The starting design is a 64-residue minibinder that lays its first helix along a helical, largely acidic face of a pectinesterase inhibitor domain-containing protein from Erythranthe guttata. Every structure and change in binding described here is computed, not measured.

Target sequence: MDDICRQTKNPSLCIAAMNTDPRSRTAALPQLAQITIDTAENTAGQTKIKIHRFVMSEKNPGNRNLYIQCEDLYVDALAALDIAPEDLQQRRYVDLKMKMGLARSGVDRCEAVFMQASPFRKENDFVGILADAVAIMATTLSH

Starting binder: MRRSFRKQLKYLLEKAERRGVDADEAEEIERRALRLSEEEAKEYVKEEFERLGVLQDDFSFAFL

This is the structural model for those sequences.
Amino acid sequence: MDDICRQTKNPSLCIAAMNTDPRSRTAALPQLAQITIDTAENTAGQTKIKIHRFVMSEKNPGNRNLYIQCEDLYVDALAALDIAPEDLQQRRYVDLKMKMGLARSGVDRCEAVFMQASPFRKENDFVGILADAVAIMATTLSH
Amino acid sequence: MRRSFRKQLKYLLEKAERRGVDADEAEEIERRALRLSEEEAKEYVKEEFERLGVLQDDFSFAFL
């Protein structure tokens, strides 16, 4: 866990995010990757629900459109995260890394839609750092 | 047909419905695609999405 997180852009966030599931402290690398994907998917699912509430409550059409774009990007991230466990189970590590890149791109693009920090910046950073951690684990597993 | 391919198809059709594709048409595309090999289904879905004018971004193609 510590070695994987040290390779990320934010080691302390990575450690905190992985510790959401206490099994991460003792999991072997394949199980740790699975736990990390599941944590990212659960968080992304809750975040999409939050974004949808912003879409429904925003009265300014321009601002509402920004939330709609961000929700569409979370559909993409969630699809990648939902499919990633099969890539891991089948030892398709190149495909797994690609799926994590797609999940990271989705949350980064959601954040980039806003001129300032989005209302979802904490969630975007959380999901993004977990996607990065899984990509690092996929590289390690491929050796 | 792999389970992961079926999941990818489901998410692509969900995006199409969000973009205005009729739910019955999306379901029919799914049924037809699931009867094909994965390679044939990829081409079929690409052709249908082009005809319907939906989702031609990198994310959609990465899933197929």
């Amino acid at each position: 866990m510590d070695d994987i997180c040290r390779q990320t852009k934010n080691p302390s966030l990575c450690i905190a995010a992985m510790n959401t599931d206490p099994r991460s402290r003792t999991a072997a690398l394949p199980q740790l990757a699975q736990i990390t994907i599941d944590t990212a998917e659960n968080t992304a699912g809750q975040t999409k629900i939050k974004i949808h509430r912003f879409v429904m409550s925003e009265k300014n059409p321009g601002n509402r459109n920004l939330y709609i774009q961000c929700e569409d990007l979370y559909v993409d991230a969630l699809a990648a995260l939902d499919i990633a466990p099969e890539d891991l189970q089948q030892r398709r590590y190149v495909d797994l890394k690609m799926k994590m890149g797609l999940a990271r791109s989705g949350v980064d693009r959601c954040e980039a839609v806003f001129m300032q920090a989005s209302p979802f910046r904490k969630e975007n950073d959380f999901v993004g750092i977990l996607a990065d951690a899984v990509a690092i684990m996929a590289t390690t597993l491929s050796h | 047909m792999r389970r992961s391919f079926r999941k990818q198809l489901k998410y692509l059709l969900e995006k199409a419905e969000r973009r205005g594709v009729d739910a019955d048409e999306a379901e029919e595309i799914e049924r037809r695609a699931l009867r094909l090999s994965e390679e044939e289904a990829k081409e079929y879905v690409k052709e249908e999405f082009e005809r319907l004018g939906v989702l031609q971004d990198d994310f959609s193609f990465a899933f197929l």

Along that first helix, Ser4 hydrogen-bonds to target Glu86, Lys7 forms a salt bridge with target Asp82, and Gln8 rests against target Ile83. Binder Tyr11 covers target Ala79 and hydrogen-bonds to Asp82. Further on, the binder's Lys15 pairs with target Asp76, Arg18 with target Glu71 and Asp72, and Arg19 with target Asp72. From the fourth helix, Phe63 lies against the target's Ala79, Ala80 and Ile83. Each candidate is compared with the baseline, the best design so far.

Introduce Q8W/Y11I/R19N/F59Q and what you get is a predicted decline in binding. The candidate has no reliable placement on the target. Isoleucine lacks the hydroxyl that Tyr11 offers target Asp82, and asparagine lacks the charge that Arg19 offers target Asp72. Either loss could matter, as could the bulky tryptophan beside target Ile83.

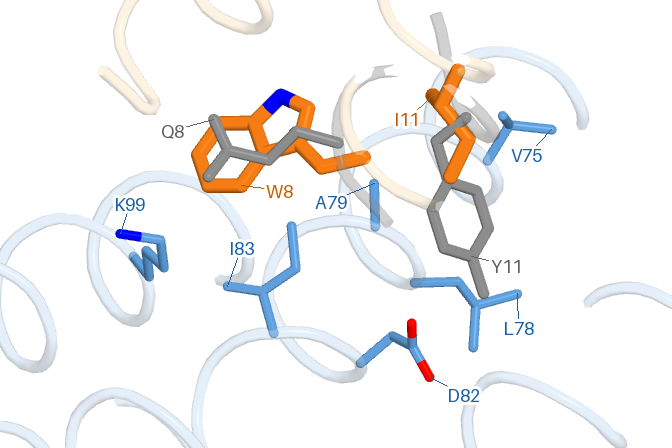
Y11I and Q8W near target Ala79, Asp82 and Ile83, with old side chains in gray, new ones in orange and target residues in blue. In every panel, a dashed line is a polar contact in that particular model; the text counts only contacts that most of the models share.

Q8R, taken alone, weakens predicted affinity for the target. Gln8 lies against target Ile83, and with arginine the binder's position becomes uncertain. A longer, charged side chain may fit poorly beside that nonpolar residue, even on an acidic face.

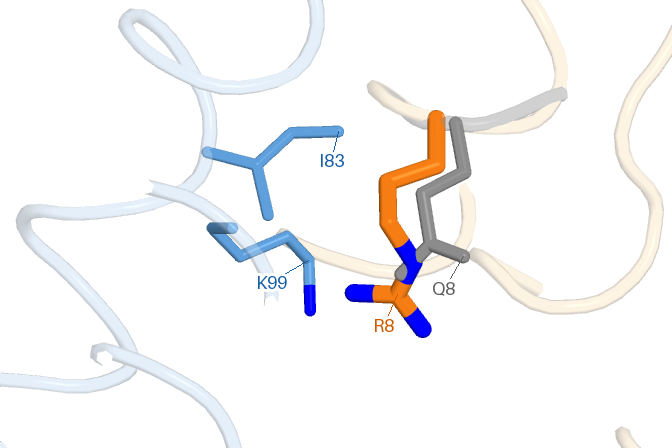
Q8R laid onto the baseline's pose, with target Ile83 and Lys99.

The L12A/R32K variant probably binds more strongly, by prediction, and becomes the baseline. Neither position holds a steady contact with the target, before or after. Elsewhere, binder Arg2 leaves the like charge of target Arg92 and pairs with Glu86, Lys7 gains a salt bridge to target Glu41, and Tyr11 reaches target Val75. This suggests an indirect change in how the binder sits, which cannot be assigned to either replacement.

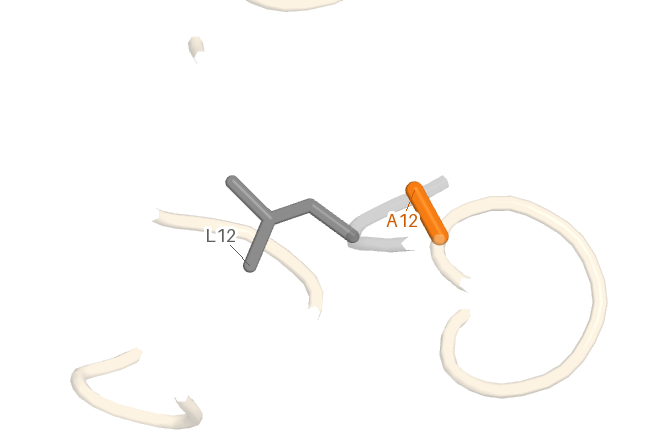
L12A, with no target residue near enough to draw.

With Q8R/L13M/L34E/K46R, computed binding deteriorates sharply relative to the baseline. No dependable complex emerges. Of the replaced residues, only Gln8 reaches the target, grazing Ala79, Asp82 and Ile83. Arginine there is already unfavorable alone in the starting design, and the other replacements may add strain within the binder.

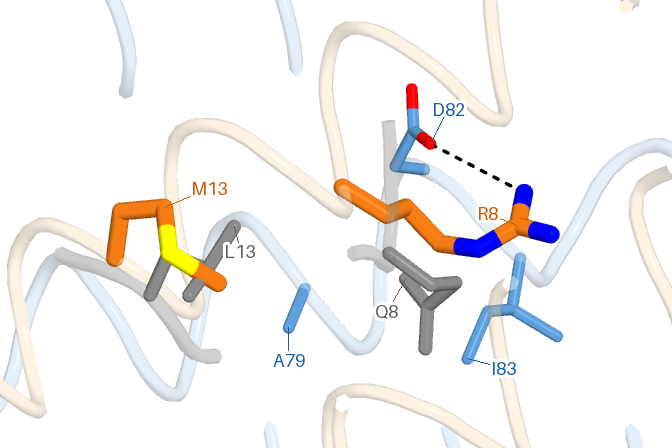
Q8R and L13M, with target Ala79, Asp82 and Ile83.

Candidate K7G/E14D/K15L/F59I gives a large loss of predicted affinity. Its placement is unresolved, so only the old contacts offer clues. In the baseline, Lys7 pairs with target Glu41 and Asp82, Glu14 with target Lys48, and Lys15 with target Asp72 and Asp76, while Phe59 now sits against a target patch including Ala79, Ala80 and Leu102. Removing the lysines sacrifices complementary charge, and glycine may also loosen the helix.

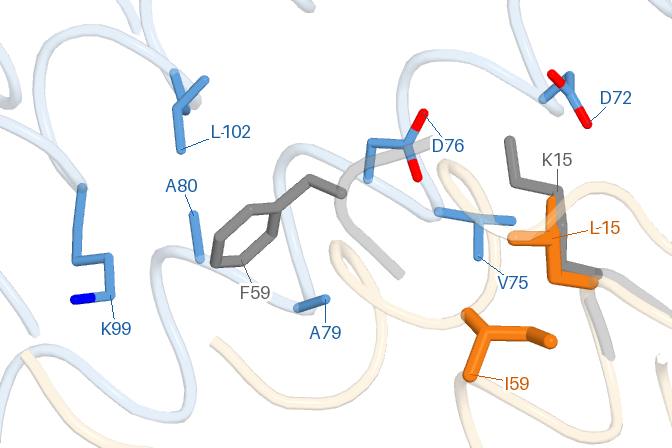
F59I and K15L laid onto the baseline's pose, with target Asp72, Asp76, Ala79 and Leu102.

For S4N/K15H, the verdict on modelled binding is much worse. Ser4's hydrogen bond to target Glu86 and Lys15's salt bridges give way to an uncertain arrangement. Histidine is shorter than lysine and mostly neutral, so it is probably a poor partner for target Asp72 and Asp76, though Asn4 may share the blame.

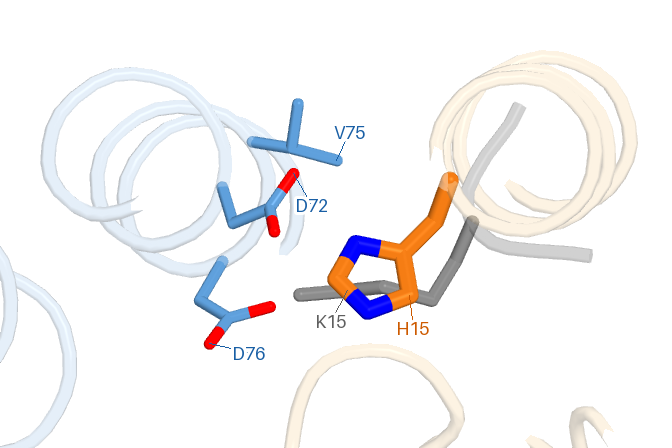
K15H, with target Asp72, Val75 and Asp76.

Make the replacements K15R/R18K/D58P/F59M and the result is a steep decline in expected binding. The binder cannot be placed with confidence. Removing Asp58 takes a negative charge away from target Asp72 and Asp76, but proline can disrupt the fourth helix. The swaps at binder positions 15 and 18 preserve charge while altering the reach on which salt bridges depend.

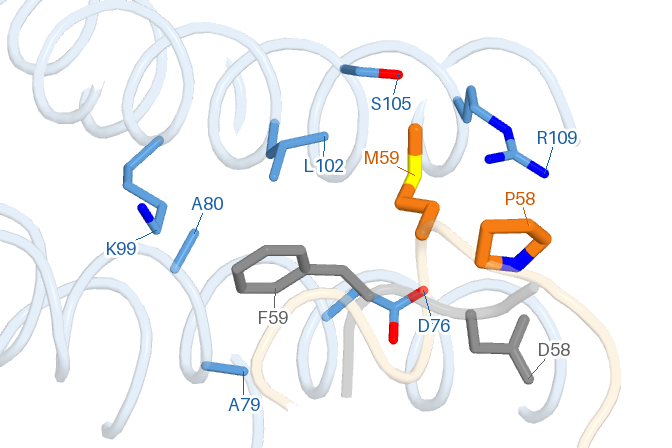
F59M and D58P, with target Asp76, Ala79, Lys99 and Leu102.

E14L/K15R greatly weakens computed affinity, and leaves no trustworthy bound structure. Leucine cannot reproduce Glu14's salt bridge to target Lys48, although it removes a like charge near target Glu71. Arginine, meanwhile, puts a broad, flat group where Lys15's compact amine meets target Asp72 and Asp76.

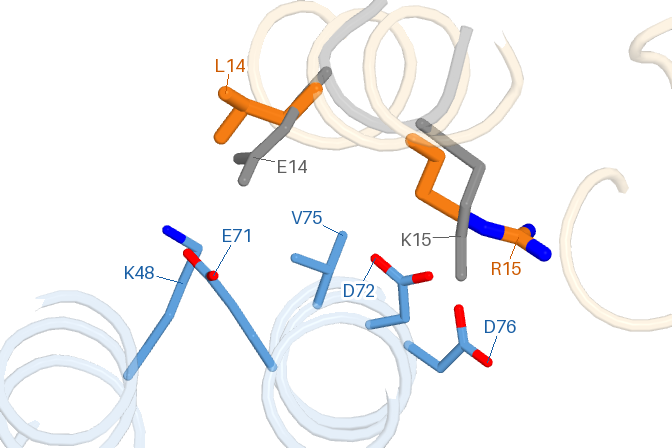
K15R and E14L, with target Lys48, Glu71, Asp72 and Asp76.

The K7L/Q8K/A12L/E14R variant is expected to bind far less strongly. Its new contacts cannot be read reliably. Leucine removes the charge that Lys7 presents to target Glu41 and Asp82, and Arg14 would face target Lys48 with a like charge. Both are plausible costs, entangled with those at binder positions 8 and 12.

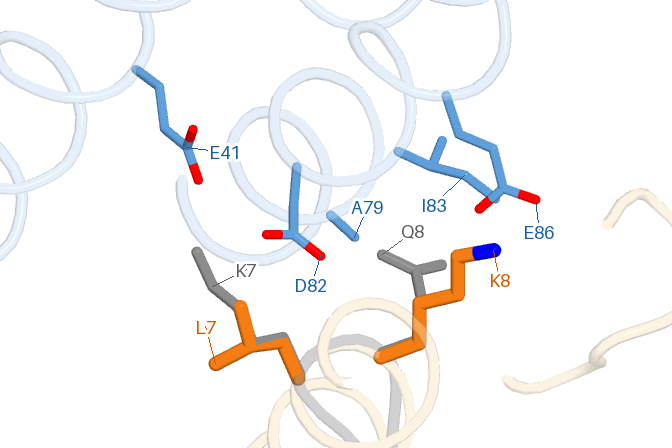
Q8K and K7L laid onto the baseline's pose, with target Glu41, Asp82 and Ile83.

With R2H/R18A, predicted binding deteriorates against the baseline. His2 loses the salt bridge that arginine makes to target Glu86. Arg18 lies along target Glu71 and Asp72, pairs with their charges and hydrogen-bonds to the backbone of Ile68, whereas alanine only brushes Asp72. The binder thus gives up contacts at both ends of its first helix.

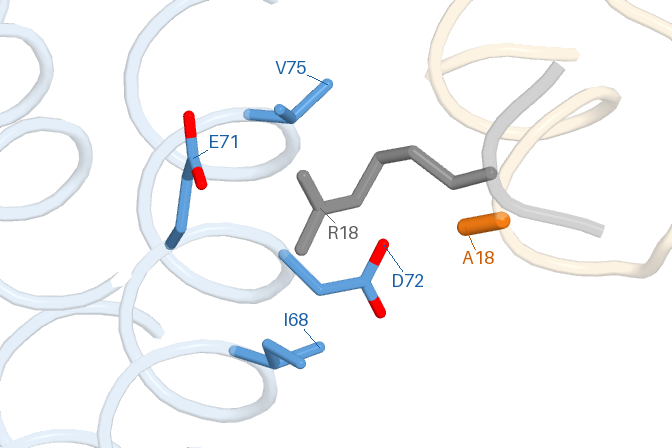
R18A, with target Ile68, Glu71, Asp72 and Val75.

Candidate E17I/R18L/Q56E/F61K yields a gain in predicted affinity, and all its replacements are carried forward. Leu18 gives up arginine's polar bonds but still lies against target Glu71 and Asp72. The other replaced positions have no lasting target contact. The binder shifts, so that Lys7 and Tyr11 gain hydrogen bonds to target Asp82, while the salt bridges to target Glu41 and Glu86 lapse. Acidic side chains have nonpolar stems that leucine can cover, but this candidate alone cannot show which replacement helps.

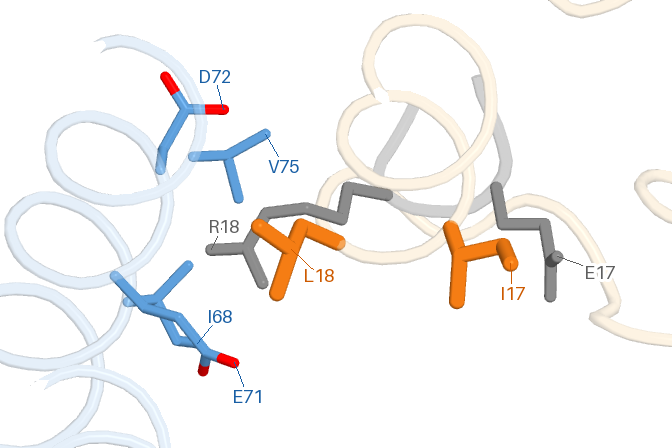
R18L and E17I, with target Ile68, Glu71, Asp72 and Val75.

For K15Y/L18K, the computed verdict is greatly worsened binding. No clear docking arrangement results. Tyrosine cannot make Lys15's salt bridges to target Asp72 and Asp76, and a lysine in place of Leu18, about a helical turn away, evidently does not compensate.

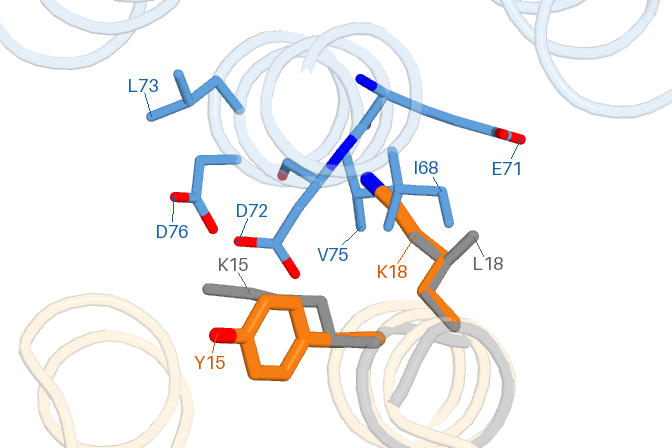
L18K and K15Y laid onto the baseline's pose, with target Glu71, Asp72, Val75 and Asp76.

Introduce S60F and you get an improvement in predicted binding, and a new baseline. Neither serine nor phenylalanine at this fourth-helix position steadily touches the target. Binder Arg2 regains target Glu86, and Gln8 moves from target Ile83 to Ala79, hydrogen-bonding to its backbone. Phenylalanine may alter the binder's internal packing, but the contacts give no direct explanation.

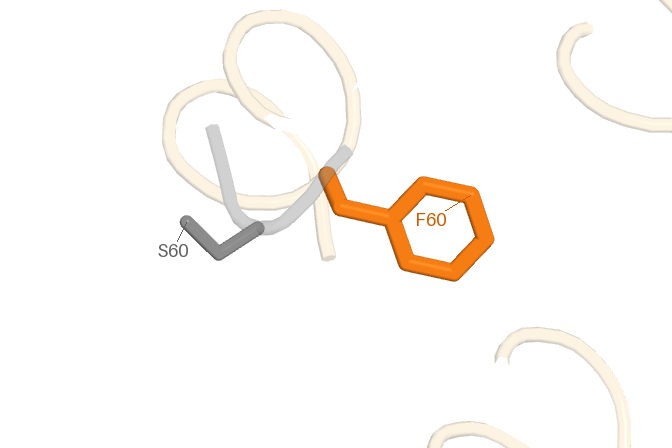
S60F, with no target residue near enough to draw.

L18R strongly weakens modelled affinity for the target. Arginine recovers its salt bridges to target Glu71 and Asp72 and its hydrogen bond to the Ile68 backbone. However, Gln8 loses target Ala79 and Tyr11 loses target Val75. This single replacement shows that leucine is preferred in the present baseline, perhaps because satisfying arginine pulls the rest of the helix into a poorer position.

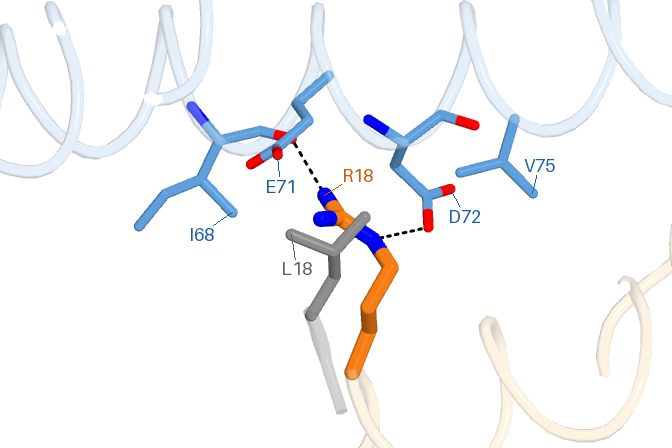
L18R, with target Ile68, Glu71, Asp72 and Val75.

The K15R variant is predicted to bind much less strongly. Lys15 lies across target Val75, pairs with Asp72 and Asp76, and hydrogen-bonds to the Asp72 backbone. With arginine, the binder finds no convincing position. Since the charge is unchanged, the site appears to need lysine's shape as well, which is consistent with the earlier candidates carrying leucine, histidine or tyrosine here.

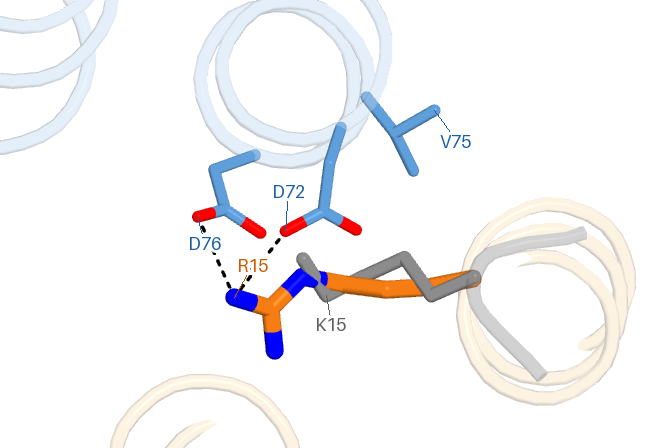
K15R, with target Asp72, Val75 and Asp76.

With I17E/D24E, computed binding stays about the same, and the baseline is kept. Neither position engages the target in either form. Binder Arg2 and Ser4 lose their bonds to target Glu86 at little apparent cost, suggesting that neither those bonds nor Ile17 is essential.

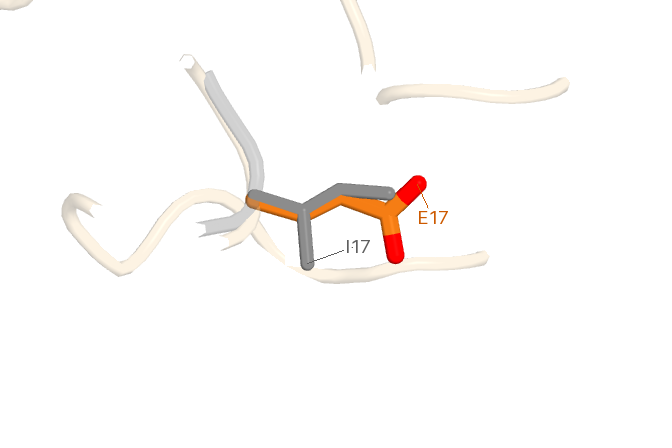
I17E, with no target residue near enough to draw.

Candidate E56R/F63Y brings a large loss of expected affinity. Arg56 removes a like charge near target Asp72 but gains no steady partner. Phe63 nestles against target Ala79, Ala80, Lys99 and Leu102, whereas tyrosine lies against Asp76 and Ala79 and hydrogen-bonds to the Asp76 backbone. The hydroxyl may draw the ring out of its mostly nonpolar seat, although that replacement is not tested alone.

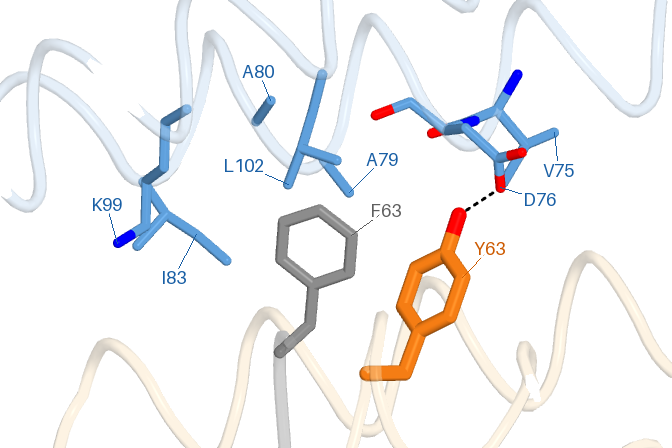
F63Y, with target Asp76, Ala79, Ala80, Lys99 and Leu102.

For L18F, the verdict on predicted binding is far worse. The ring keeps leucine's contacts with target Glu71 and Asp72 and adds Ile68, while binder Gln8 no longer rests on target Ala79. These modest changes hardly explain so large a drop. One possibility is that a rigid ring fits this site less well than leucine's smaller, branched chain.

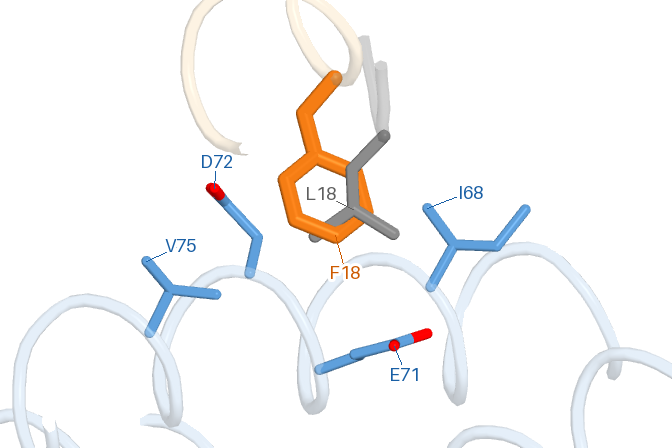
L18F, with target Ile68, Glu71, Asp72 and Val75.

Put in K7R/E14D/F59M/A62G and what follows is a steep decline in modelled binding. Arg7 keeps the salt bridge to target Asp82, but the shorter Asp14 no longer reaches target Lys48. Met59 loses phenylalanine's contact with target Ala79, and binder Phe63 comes away from target Ala80, Lys99 and Leu102, perhaps because the neighboring glycine loosens its helix. Any of these losses could contribute.

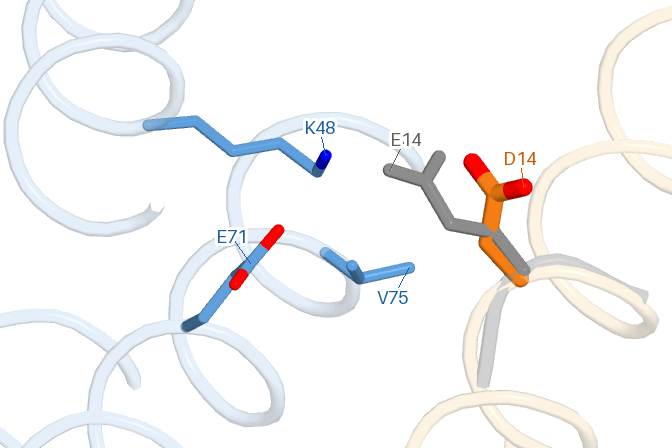
E14D, with target Lys48, Glu71 and Val75.

The best design overall carries L12A/E17I/R18L/R32K/Q56E/S60F/F61K. It has a confidently modelled interface and is predicted to bind far better than the starting design.

Final binder: MRRSFRKQLKYALEKAILRGVDADEAEEIERKALRLSEEEAKEYVKEEFERLGVLEDDFFKAFL

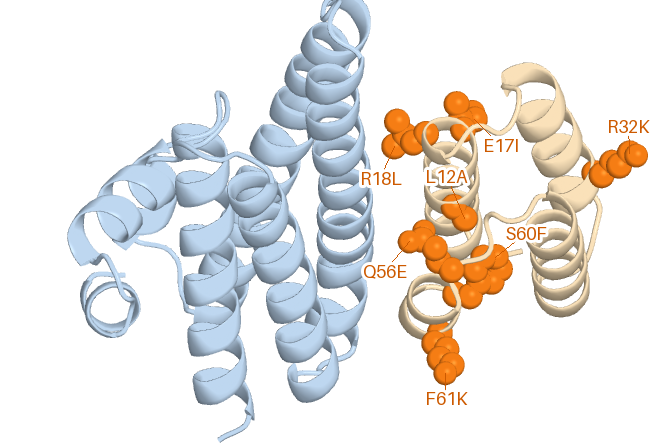
The whole final complex, with the target in pale blue, the binder in pale orange and the side chains that differ from the start as orange spheres.

Against this target, the predictions favor a helix that matches the acidic surface with well-placed charges while covering the nonpolar residues between them. Binder position 15 most clearly needs lysine, facing target Asp72 and Asp76. Around it, the favored design pairs Lys7 with target Asp82, Arg19 with target Asp72, and Glu14 with target Lys48. Tyr11 spreads over target Val75, Leu78 and Ala79 and hydrogen-bonds to Asp82, while a neutral Gln8 meets the backbone of target Ala79. Position 18 does best with leucine, despite its acidic neighbors. On the fourth helix, Phe59 covers target Ala79 and Phe63 extends that cover to target Ala80, Lys99 and Leu102, though neither is tested alone. Phe60 helps without steady contact.

The predictions disfavor arginine at binder positions 8, 15 and 18, and phenylalanine at 18. On the weaker evidence of combined replacements, they also advise against removing the charge of Lys7, shortening Glu14, adding a hydroxyl to Phe63, or putting proline or glycine in the contacting helices. On this acidic face, they favor side chains that fit over added positive charge.